# Mutating an antibody Fv against a dihydrodipicolinate synthase family protein

A phenylalanine projecting from a helix marked the binding site on the target, a dihydrodipicolinate synthase family protein. All structures and outcomes described here were computed, and none was measured.

Target sequence: MSAVRAGISGIMLPTVFPSLDHALPVLWDHVRRRPVRAAHRDFIRLCIGPGGGDGVAECLSRGGRWSVTLYIGDMTDWTAHPITITTRHAP

Starting Fv: VH: EVQLVESGAEVKKPGSSVKVSCKASGGFLNFYSISWVRQAPGQGLEWMGRIIPQLGITRYAQKFQGRVTITADESTSTAYMELSSLRSEDTAVYYCARTELDTPYSAMDYWGQGTTVTVSS VL: QSALTQPASVSGSLGQSVTISCTGTSSDIGNLDDLSWYQQHPGKAPNLMIYDTNRASGVSNRFSGSKSGNTASLTISGLQAEDEADYYCSSVSIGRPGVFGGGTKLTVL

Modelled complex:
Amino acid sequence: MSAVRAGISGIMLPTVFPSLDHALPVLWDHVRRRPVRAAHRDFIRLCIGPGGGDGVAECLSRGGRWSVTLYIGDMTDWTAHPITITTRHAP
Amino acid sequence: EVQLVESGAEVKKPGSSVKVSCKASGGFLNFYSISWVRQAPGQGLEWMGRIIPQLGITRYAQKFQGRVTITADESTSTAYMELSSLRSEDTAVYYCARTELDTPYSAMDYWGQGTTVTVSS
Amino acid sequence: QSALTQPASVSGSLGQSVTISCTGTSSDIGNLDDLSWYQQHPGKAPNLMIYDTNRASGVSNRFSGSKSGNTASLTISGLQAEDEADYYCSSVSIGRPGVFGGGTKLTVL
Repeated sequence: MSAVRAGISGIMLPTVFPSLDHALPVLWDHVRRRPVRAAHRDFIRLCIGPGGGDGVAECLSRGGRWSVTLYIGDMTDWTAHPITITTRHAP
Repeated sequence: EVQLVESGAEVKKPGSSVKVSCKASGGFLNFYSISWVRQAPGQGLEWMGRIIPQLGITRYAQKFQGRVTITADESTSTAYMELSSLRSEDTAVYYCARTELDTPYSAMDYWGQGTTVTVSS
Repeated sequence: QSALTQPASVSGSLGQSVTISCTGTSSDIGNLDDLSWYQQHPGKAPNLMIYDTNRASGVSNRFSGSKSGNTASLTISGLQAEDEADYYCSSVSIGRPGVFGGGTKLTVL
């Protein structure tokens, strides 16, 4: 498995991890502690949380990059924080 | 713009299966789910299940667990719903609907035109 | 039986306002969870009108959505003949099975 660079804009500075499996628990730990709408947290959990990551791995194998936006806050007062994962072999 | 186009009407005998397709024009650009929703004549809308094609993850309503299978083919931008062991009560219009997931809200913003499935002996 | 309860029918005269309610348990509507409203004319697919309390693109400002406690409301002002349709509330979040209210038939008198 290739090393990956992963970050969450405004929340977690881009960090290099030995593999996707090392990055996902760290990313999820940042997400699960934030005030995130339950439905949105469930979607992010399916992507990068416990038991997830297969879709991310597939996307990285095709294009070397995966991204989704984390929305923190409630319906009327939220901020957007892209989660980005790239392989260290990206062109 | 996104359009969802479903396969044509079907007439089926009890005990058989039906497979309805839902093709997205414009492709799959962001994370999204495809839900299947049915409506029996004169009745309300009933959610059957959903797939997130980019993750390969499905969820089914308890009522249909064991009889419904939802799949997708990203290369053709098409989702499928198969309902087995058909009964007369399965006579309904079957809709597919898209929900964009990379947003702060969840709602079915695009709908297929509906596929009529009639189950009669 | 749906976990989202709507009145079976409502009516109003041209130019007036009507409100359609959607009531659920706290787990179905919850604080600020993904409730939306759909309009369906006979023989047609449903159309998204309101997501949470926001109008969908292209929807007239005569339509508004609100929430209070376990009740969401769709208000249609300045009623027009074409507003005569069935209206559904729904909670279709990724983490739970989807659900629709039983639907409300709006008659414009």

Numbering ran sequentially along each chain. That phenylalanine, target F43, initially lay against heavy F31, heavy L101 and light I94. Heavy L55 and I57 met target C47 and L46 on the same helix. CDR-H3 also reached a target strand at T69 and Y71 and a loop at M75, while light D34 formed a salt bridge with target R37.

## 1. Heavy D102L

With heavy D102L, the design was predicted to bind worse than the starting Fv. The aspartate in CDR-H3 had hydrogen-bonded to the backbone of target T69, and the mutant could not be placed reliably. A leucine side chain cannot form hydrogen bonds, so it may have left that strand backbone without a partner.

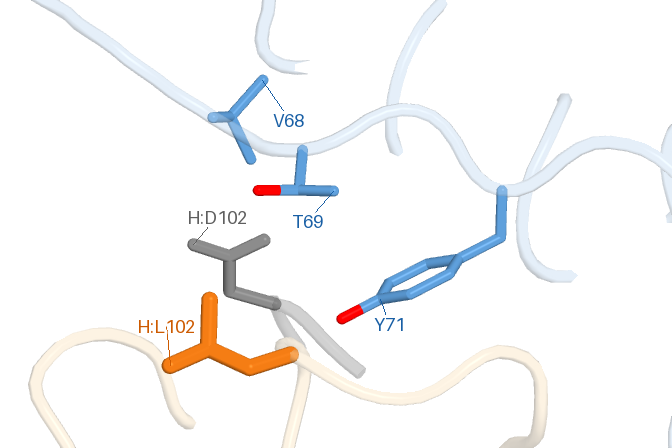
Heavy D102L near target V68, T69 and Y71, with the old side chain gray, the new one orange and target residues blue. The close-ups each come from a single predicted structure, whose polar contacts are dashed; the text goes by what most predictions agree on, which may be fewer bonds.

## 2. Heavy Q54D

Heavy Q54D left the prediction essentially unchanged and was not kept. Neither glutamine nor aspartate at this CDR-H2 position touched the target consistently, so the added negative charge probably had little to act on.

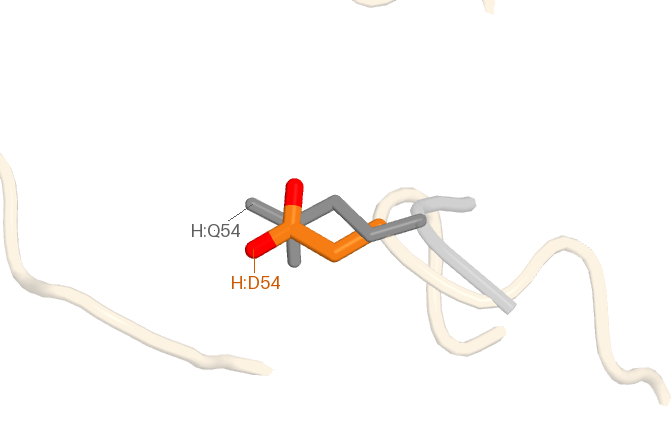
Heavy Q54D, with no target residue near enough to be drawn.

## 3. Heavy T103L

Heavy T103L came out about level with the starting design, which remained the running best. Both side chains at this CDR-H3 position only grazed target H40 and Y71. Elsewhere, heavy E74 gained a salt bridge to target R62, and heavy D102 added hydrogen bonding and packing with target T69, without a net predicted benefit.

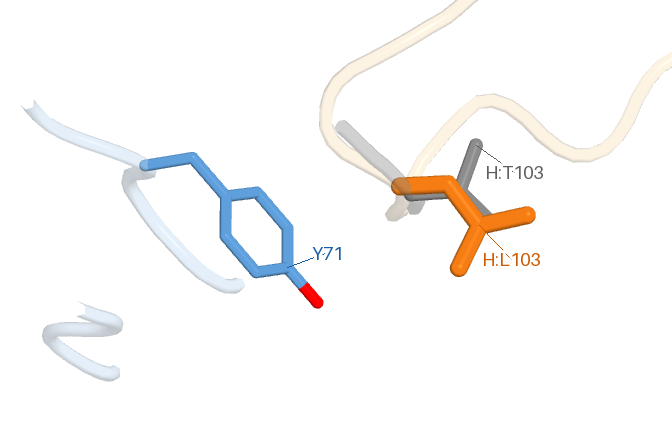
Heavy T103L beside target Y71.

## 4. Heavy F31M and light N54K

The modelled interface improved with heavy F31M and light N54K, and both entered the running best. In CDR-H1, methionine kept the phenylalanine's contact with target F43 but gave up target V68. In CDR-L2, lysine lay against target M75, where asparagine had made no lasting contact. The flexible methionine may have fitted more easily, or the lysine's long hydrocarbon stem may have added useful packing; their contributions could not be separated.

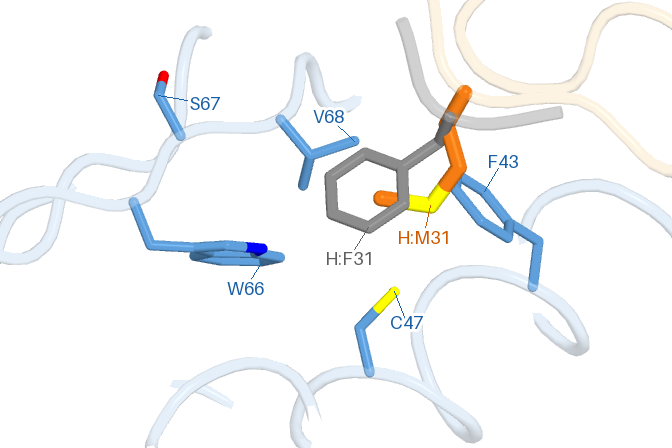
Heavy F31M among target F43, C47, W66, S67 and V68.

## 5. Heavy D102P

Heavy D102P came out far behind the running best. The aspartate had rested on target V68 and bonded to the T69 backbone, whereas the proline variant had no dependable binding geometry. Proline lacks the carboxylate and restricts the backbone, so it may have both removed the bond and distorted CDR-H3.

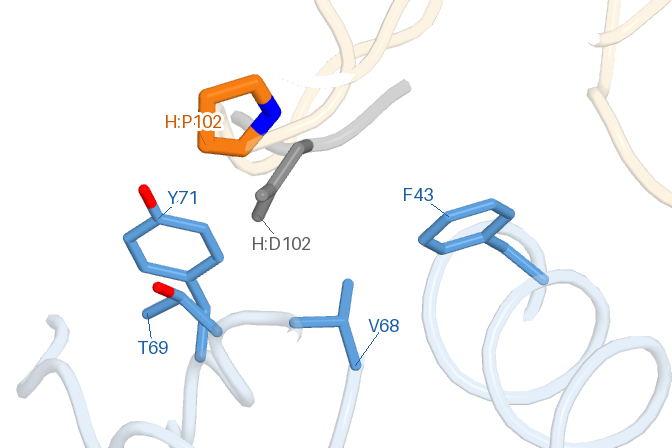
Heavy D102P with target F43, V68, T69 and Y71.

## 6. Heavy Y105I and light D34Y/I94W

Heavy Y105I with light D34Y/I94W was inferior by the score. Previously, heavy Y105 had covered target M75, light D34 had paired with target R37 and touched A39, and light I94 had met target F43 and L46. The mutant's placement was uncertain. Losing the salt bridge or crowding the helix with tryptophan were plausible causes, but neither was tested alone.

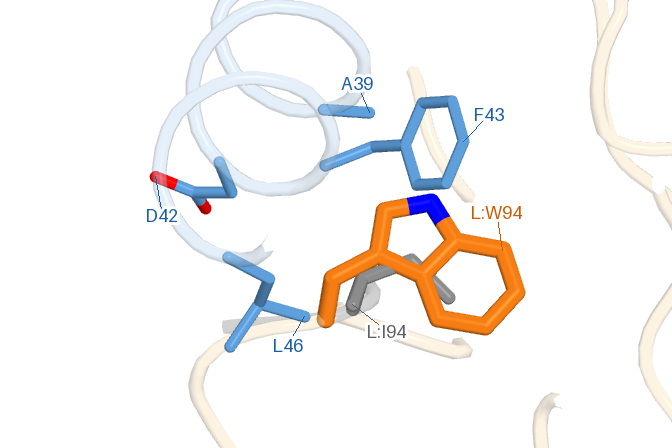
Light I94W beside target A39, D42, F43 and L46.

## 7. Heavy D102T/S106V and light D52I

The modelled interface deteriorated with heavy D102T/S106V and light D52I. Heavy D102 had engaged target V68 and T69, light D52 had touched target M75, and heavy S106 had lacked a stable partner. No trustworthy arrangement emerged afterwards. Threonine, shorter and uncharged, may have been a poor substitute at the strand, although the other mutations could also have contributed.

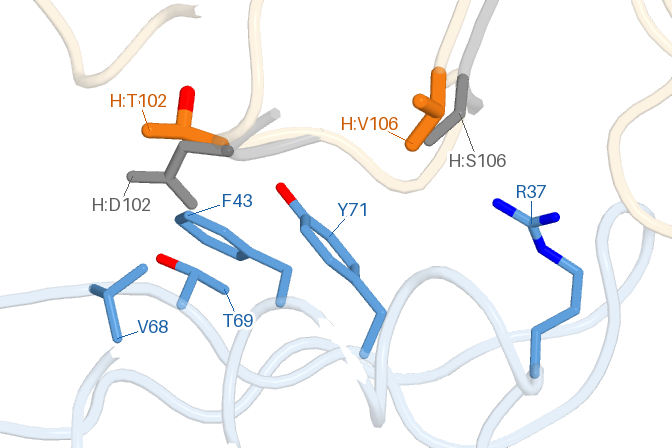
Heavy D102T/S106V with target R37, F43, V68, T69 and Y71.

## 8. Light G95R

Light G95R made no appreciable difference to the prediction and was set aside. The CDR-L3 glycine had only brushed target D42 and R45. Arginine lay against target D42 and formed a salt bridge with it, but also brought its positive charge close to target R45. Attraction and repulsion may have cancelled.

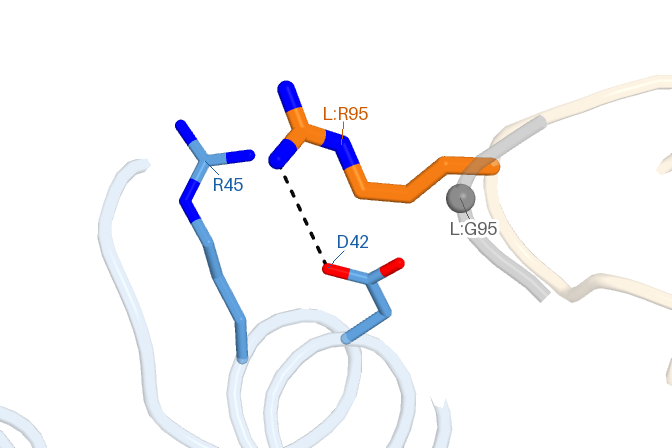
Light G95R near target D42 and R45.

## 9. Heavy M31Q/T103G/Y105N

Heavy M31Q/T103G/Y105N was predicted to bind worse than the running best. Heavy M31 and Y105 had covered target F43 and M75, respectively, while heavy T103 had been marginal. The new contacts could not be assigned with confidence. Polar amides probably suited those hydrophobic partners less well, though the glycine's effect was not isolated.

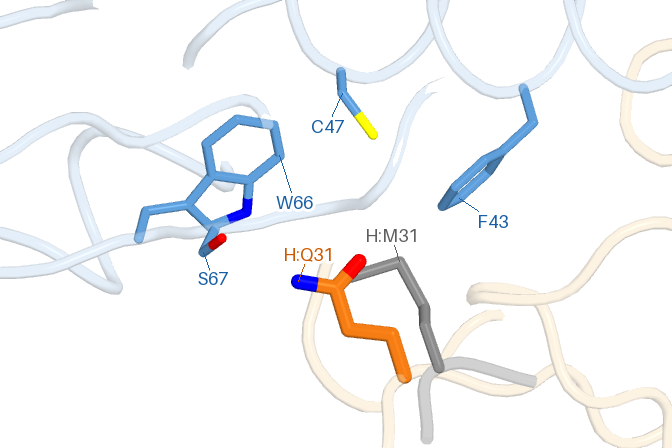
Heavy M31Q with target F43, C47, W66 and S67.

## 10. Heavy L55F/L101F and light D34K

The combination of heavy L55F/L101F and light D34K came out behind. Heavy F55 reached target L46 and C47 in addition to G55, which the leucine had touched, and heavy F101 stayed on target F43. Light K34, however, lost the aspartate's salt bridge to target R37 and its contact with A39. Reversing the charge near an arginine may have outweighed the broader packing.

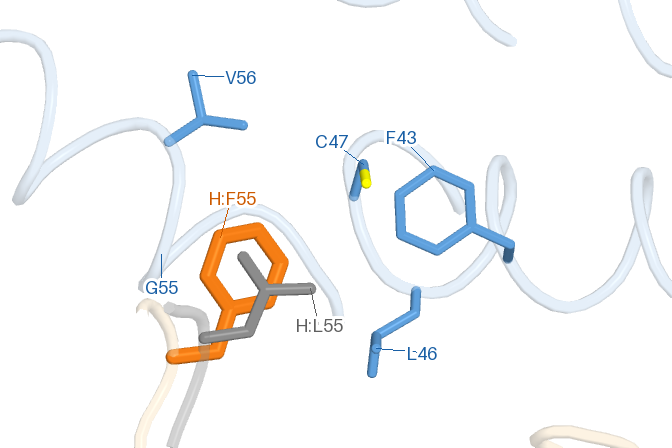
Heavy L55F among target F43, L46, C47, G55 and V56.

## 11. Heavy L101D

With heavy L101D, the modelled interface deteriorated sharply. The CDR-H3 leucine had sat against target F43, and the mutant found no convincing placement. Burying a carboxylate against an aromatic ring strips away its water with little compensation, a likely reason for the decline.

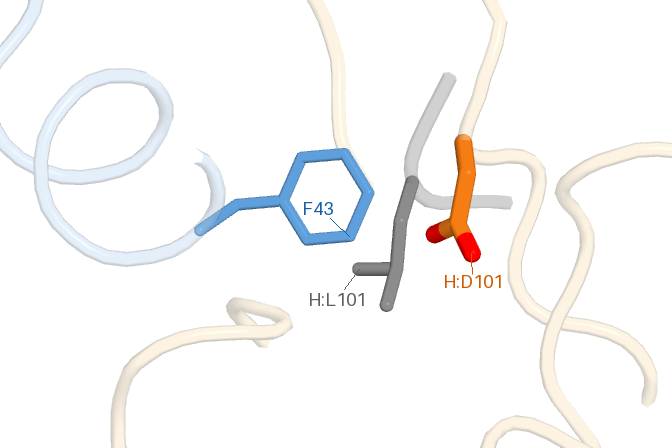
Heavy L101D beside target F43.

## 12. Heavy T103G/S106F and light N31D

Heavy T103G/S106F with light N31D came out ahead and became the running best. Where serine had made no consistent contact, heavy F106 now lay across target A39, H40 and F43. Heavy G103 remained peripheral, skimming target Y71, and light D31 just reached target A38, which the asparagine had not engaged. The new ring on the helix seemed the likeliest contributor, although glycine might also have helped the loop adjust.

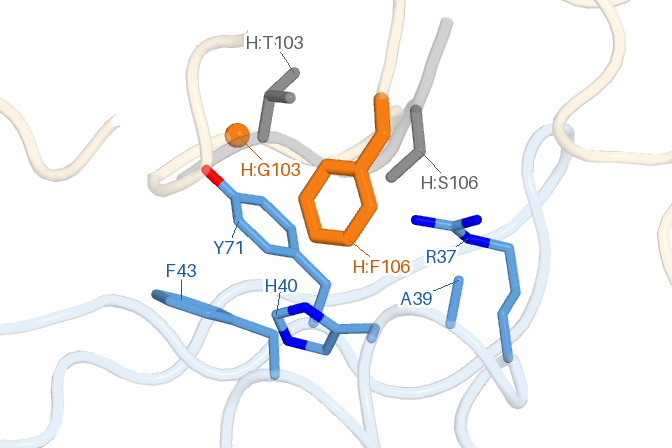
Heavy T103G/S106F with target R37, A39, H40, F43 and Y71.

## 13. Heavy F106L

Heavy F106L was far inferior to the new running best by the score. Leucine lost target H40 and F43 and scarcely reached A39. Elsewhere, light I94 gained contact with target D42, and heavy L55 left target G55. This single mutation suggested that hydrophobicity alone was insufficient here, and that the ring's reach and flat face mattered.

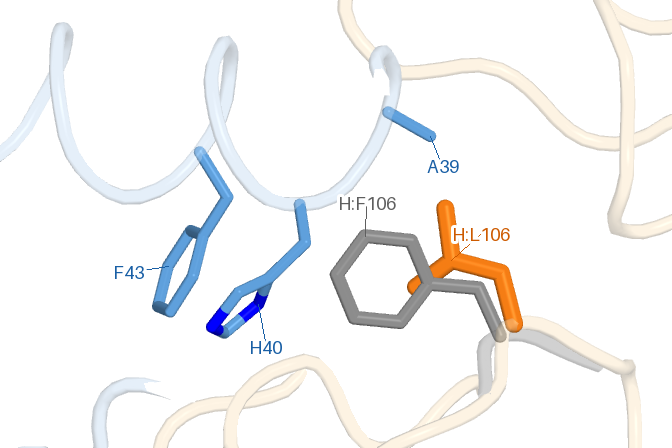
Heavy F106L near target A39, H40 and F43.

## 14. Heavy L101I/D102E

The design carrying heavy L101I/D102E was predicted to bind much worse. The original pair had contacted target F43, V68 and the T69 backbone, but the mutant could not be positioned with any certainty. Both mutations preserved chemical class, so the shifted branch of isoleucine, the extra length of glutamate, or both may have upset a close fit.

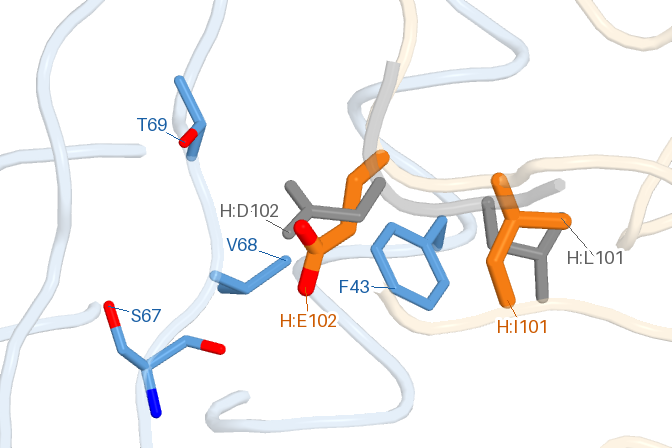
Heavy L101I/D102E with target F43, S67, V68 and T69.

## 15. Heavy L101I/P104H and light G95S

Heavy L101I/P104H with light G95S fell far behind in the prediction. Heavy P104 had nestled against target Y71 and W78, with a backbone hydrogen bond to R37. Heavy L101 had met target F43, and light G95 had grazed target D42. No reliable complex resulted. Histidine may have disrupted the proline's turn, but heavy L101I, shared with the previous trial, was also suspect.

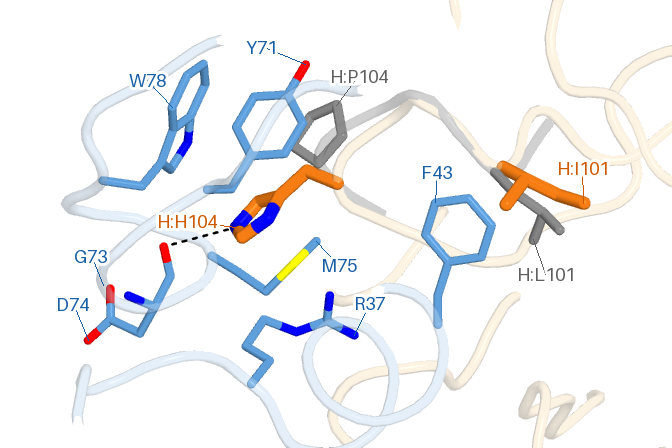
Heavy L101I/P104H among target R37, F43, Y71, M75 and W78.

## 16. Light G95S

On its own, light G95S improved the modelled interface and was carried forward. Serine turned the glycine's glancing approach to target D42 into packing and a hydrogen bond. Light I94 also gained contact with target D42 and light K54 with target M75, while heavy L55 lost target G55. Unlike arginine, the small neutral side chain presumably engaged the aspartate without repelling target R45.

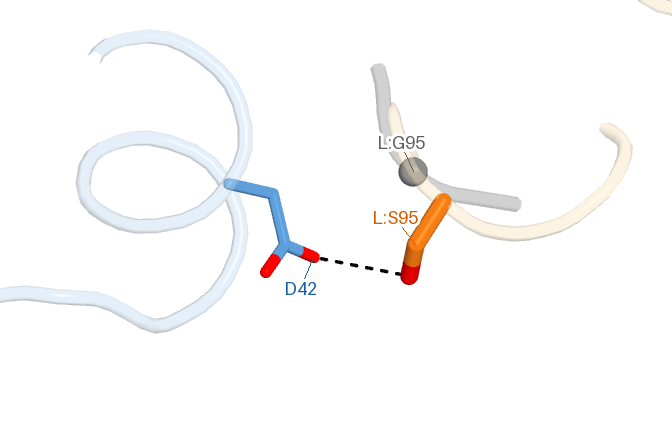
Light G95S beside target D42.

## 17. Heavy M31I and light D34T

Predicted binding was far worse with heavy M31I and light D34T. Heavy I31 kept target F43 and added W66, while light T34 kept target A39 but lost the salt bridge to R37. Heavy F106 also lost target H40 and light Y51 lost target M75, although heavy Y105 gained a hydrogen bond to that methionine's backbone. The missing charge pair was a plausible cause, but the isoleucine could not be excluded.

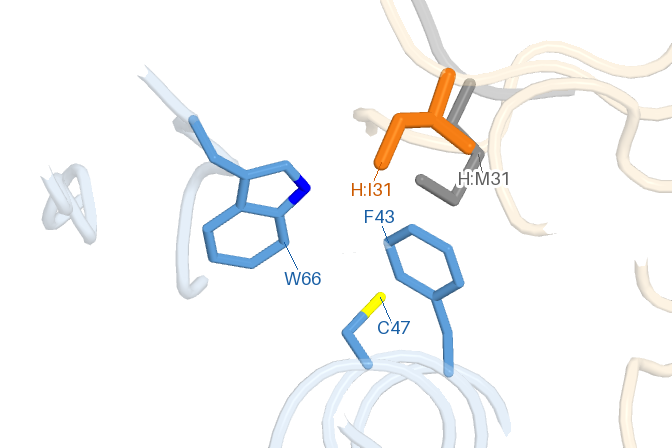
Heavy M31I near target F43, C47 and W66.

## 18. Heavy M31F/Y105Q/F106S

Heavy M31F/Y105Q/F106S was markedly inferior by the score. Heavy F31 held target F43 and regained V68, but heavy Q105 only skimmed target R37 and M75, which the tyrosine had covered. Heavy S106 gave up the helix contacts, and light K54 slipped off target M75. Removing the neighbouring CDR-H3 rings probably cost more than the restored CDR-H1 ring could offer.

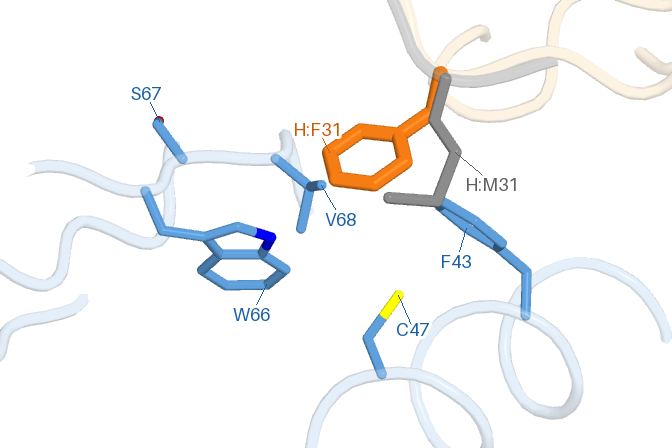
Heavy M31F with target F43, C47, W66, S67 and V68.

## The final design and what the target favored

The overall best was the design from trial 16: VH: EVQLVESGAEVKKPGSSVKVSCKASGGFLNMYSISWVRQAPGQGLEWMGRIIPQLGITRYAQKFQGRVTITADESTSTAYMELSSLRSEDTAVYYCARTELDGPYFAMDYWGQGTTVTVSS VL: QSALTQPASVSGSLGQSVTISCTGTSSDIGDLDDLSWYQQHPGKAPNLMIYDTKRASGVSNRFSGSKSGNTASLTISGLQAEDEADYYCSSVSISRPGVFGGGTKLTVL

It carried heavy F31M/T103G/S106F and light N31D/N54K/G95S. It was predicted to bind far better than the starting Fv, with moderate confidence in its modelled interface.

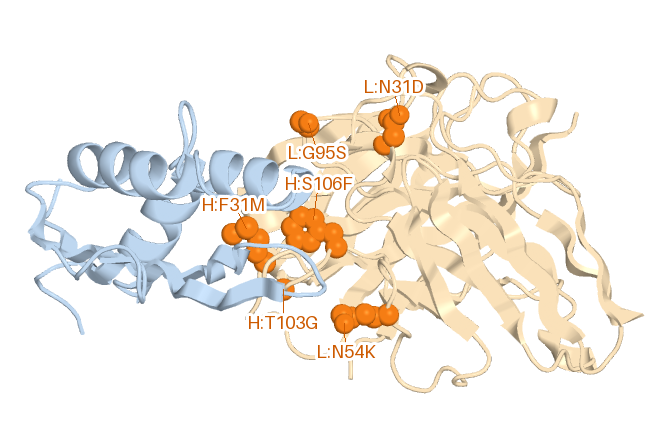
The final complex, with the target pale blue, the binder pale orange and side chains that differ from the start as orange spheres.

The predictions favored hydrophobic cover around target F43, supplied by heavy M31, L101 and F106 and light I94, with heavy L55 and I57 continuing along the helix to target L46. Single mutations supported an aromatic ring over leucine at heavy 106, and leucine over an acid at heavy 101. Beyond the helix, the best model placed heavy P104 against target Y71 and W78, and surrounded target M75 with heavy Y105 and light Y51, D52 and K54.

The favored polar contacts were aspartate at heavy 102 for the target T69 backbone, serine at light 95 for target D42, and aspartate at light 34 for target R37. Light D33, never mutated, also bonded to the backbone of target A38 and A39. The case for keeping light D34 and heavy P104 and Y105 rested on combined mutations and was therefore less certain.

The predictions disfavored replacing heavy D102, reshaping the heavy L101 and D102 pair even conservatively, stripping aromatic rings from CDR-H3, and removing the negative charge opposite target R37. Extra contacts elsewhere did not make up for such losses.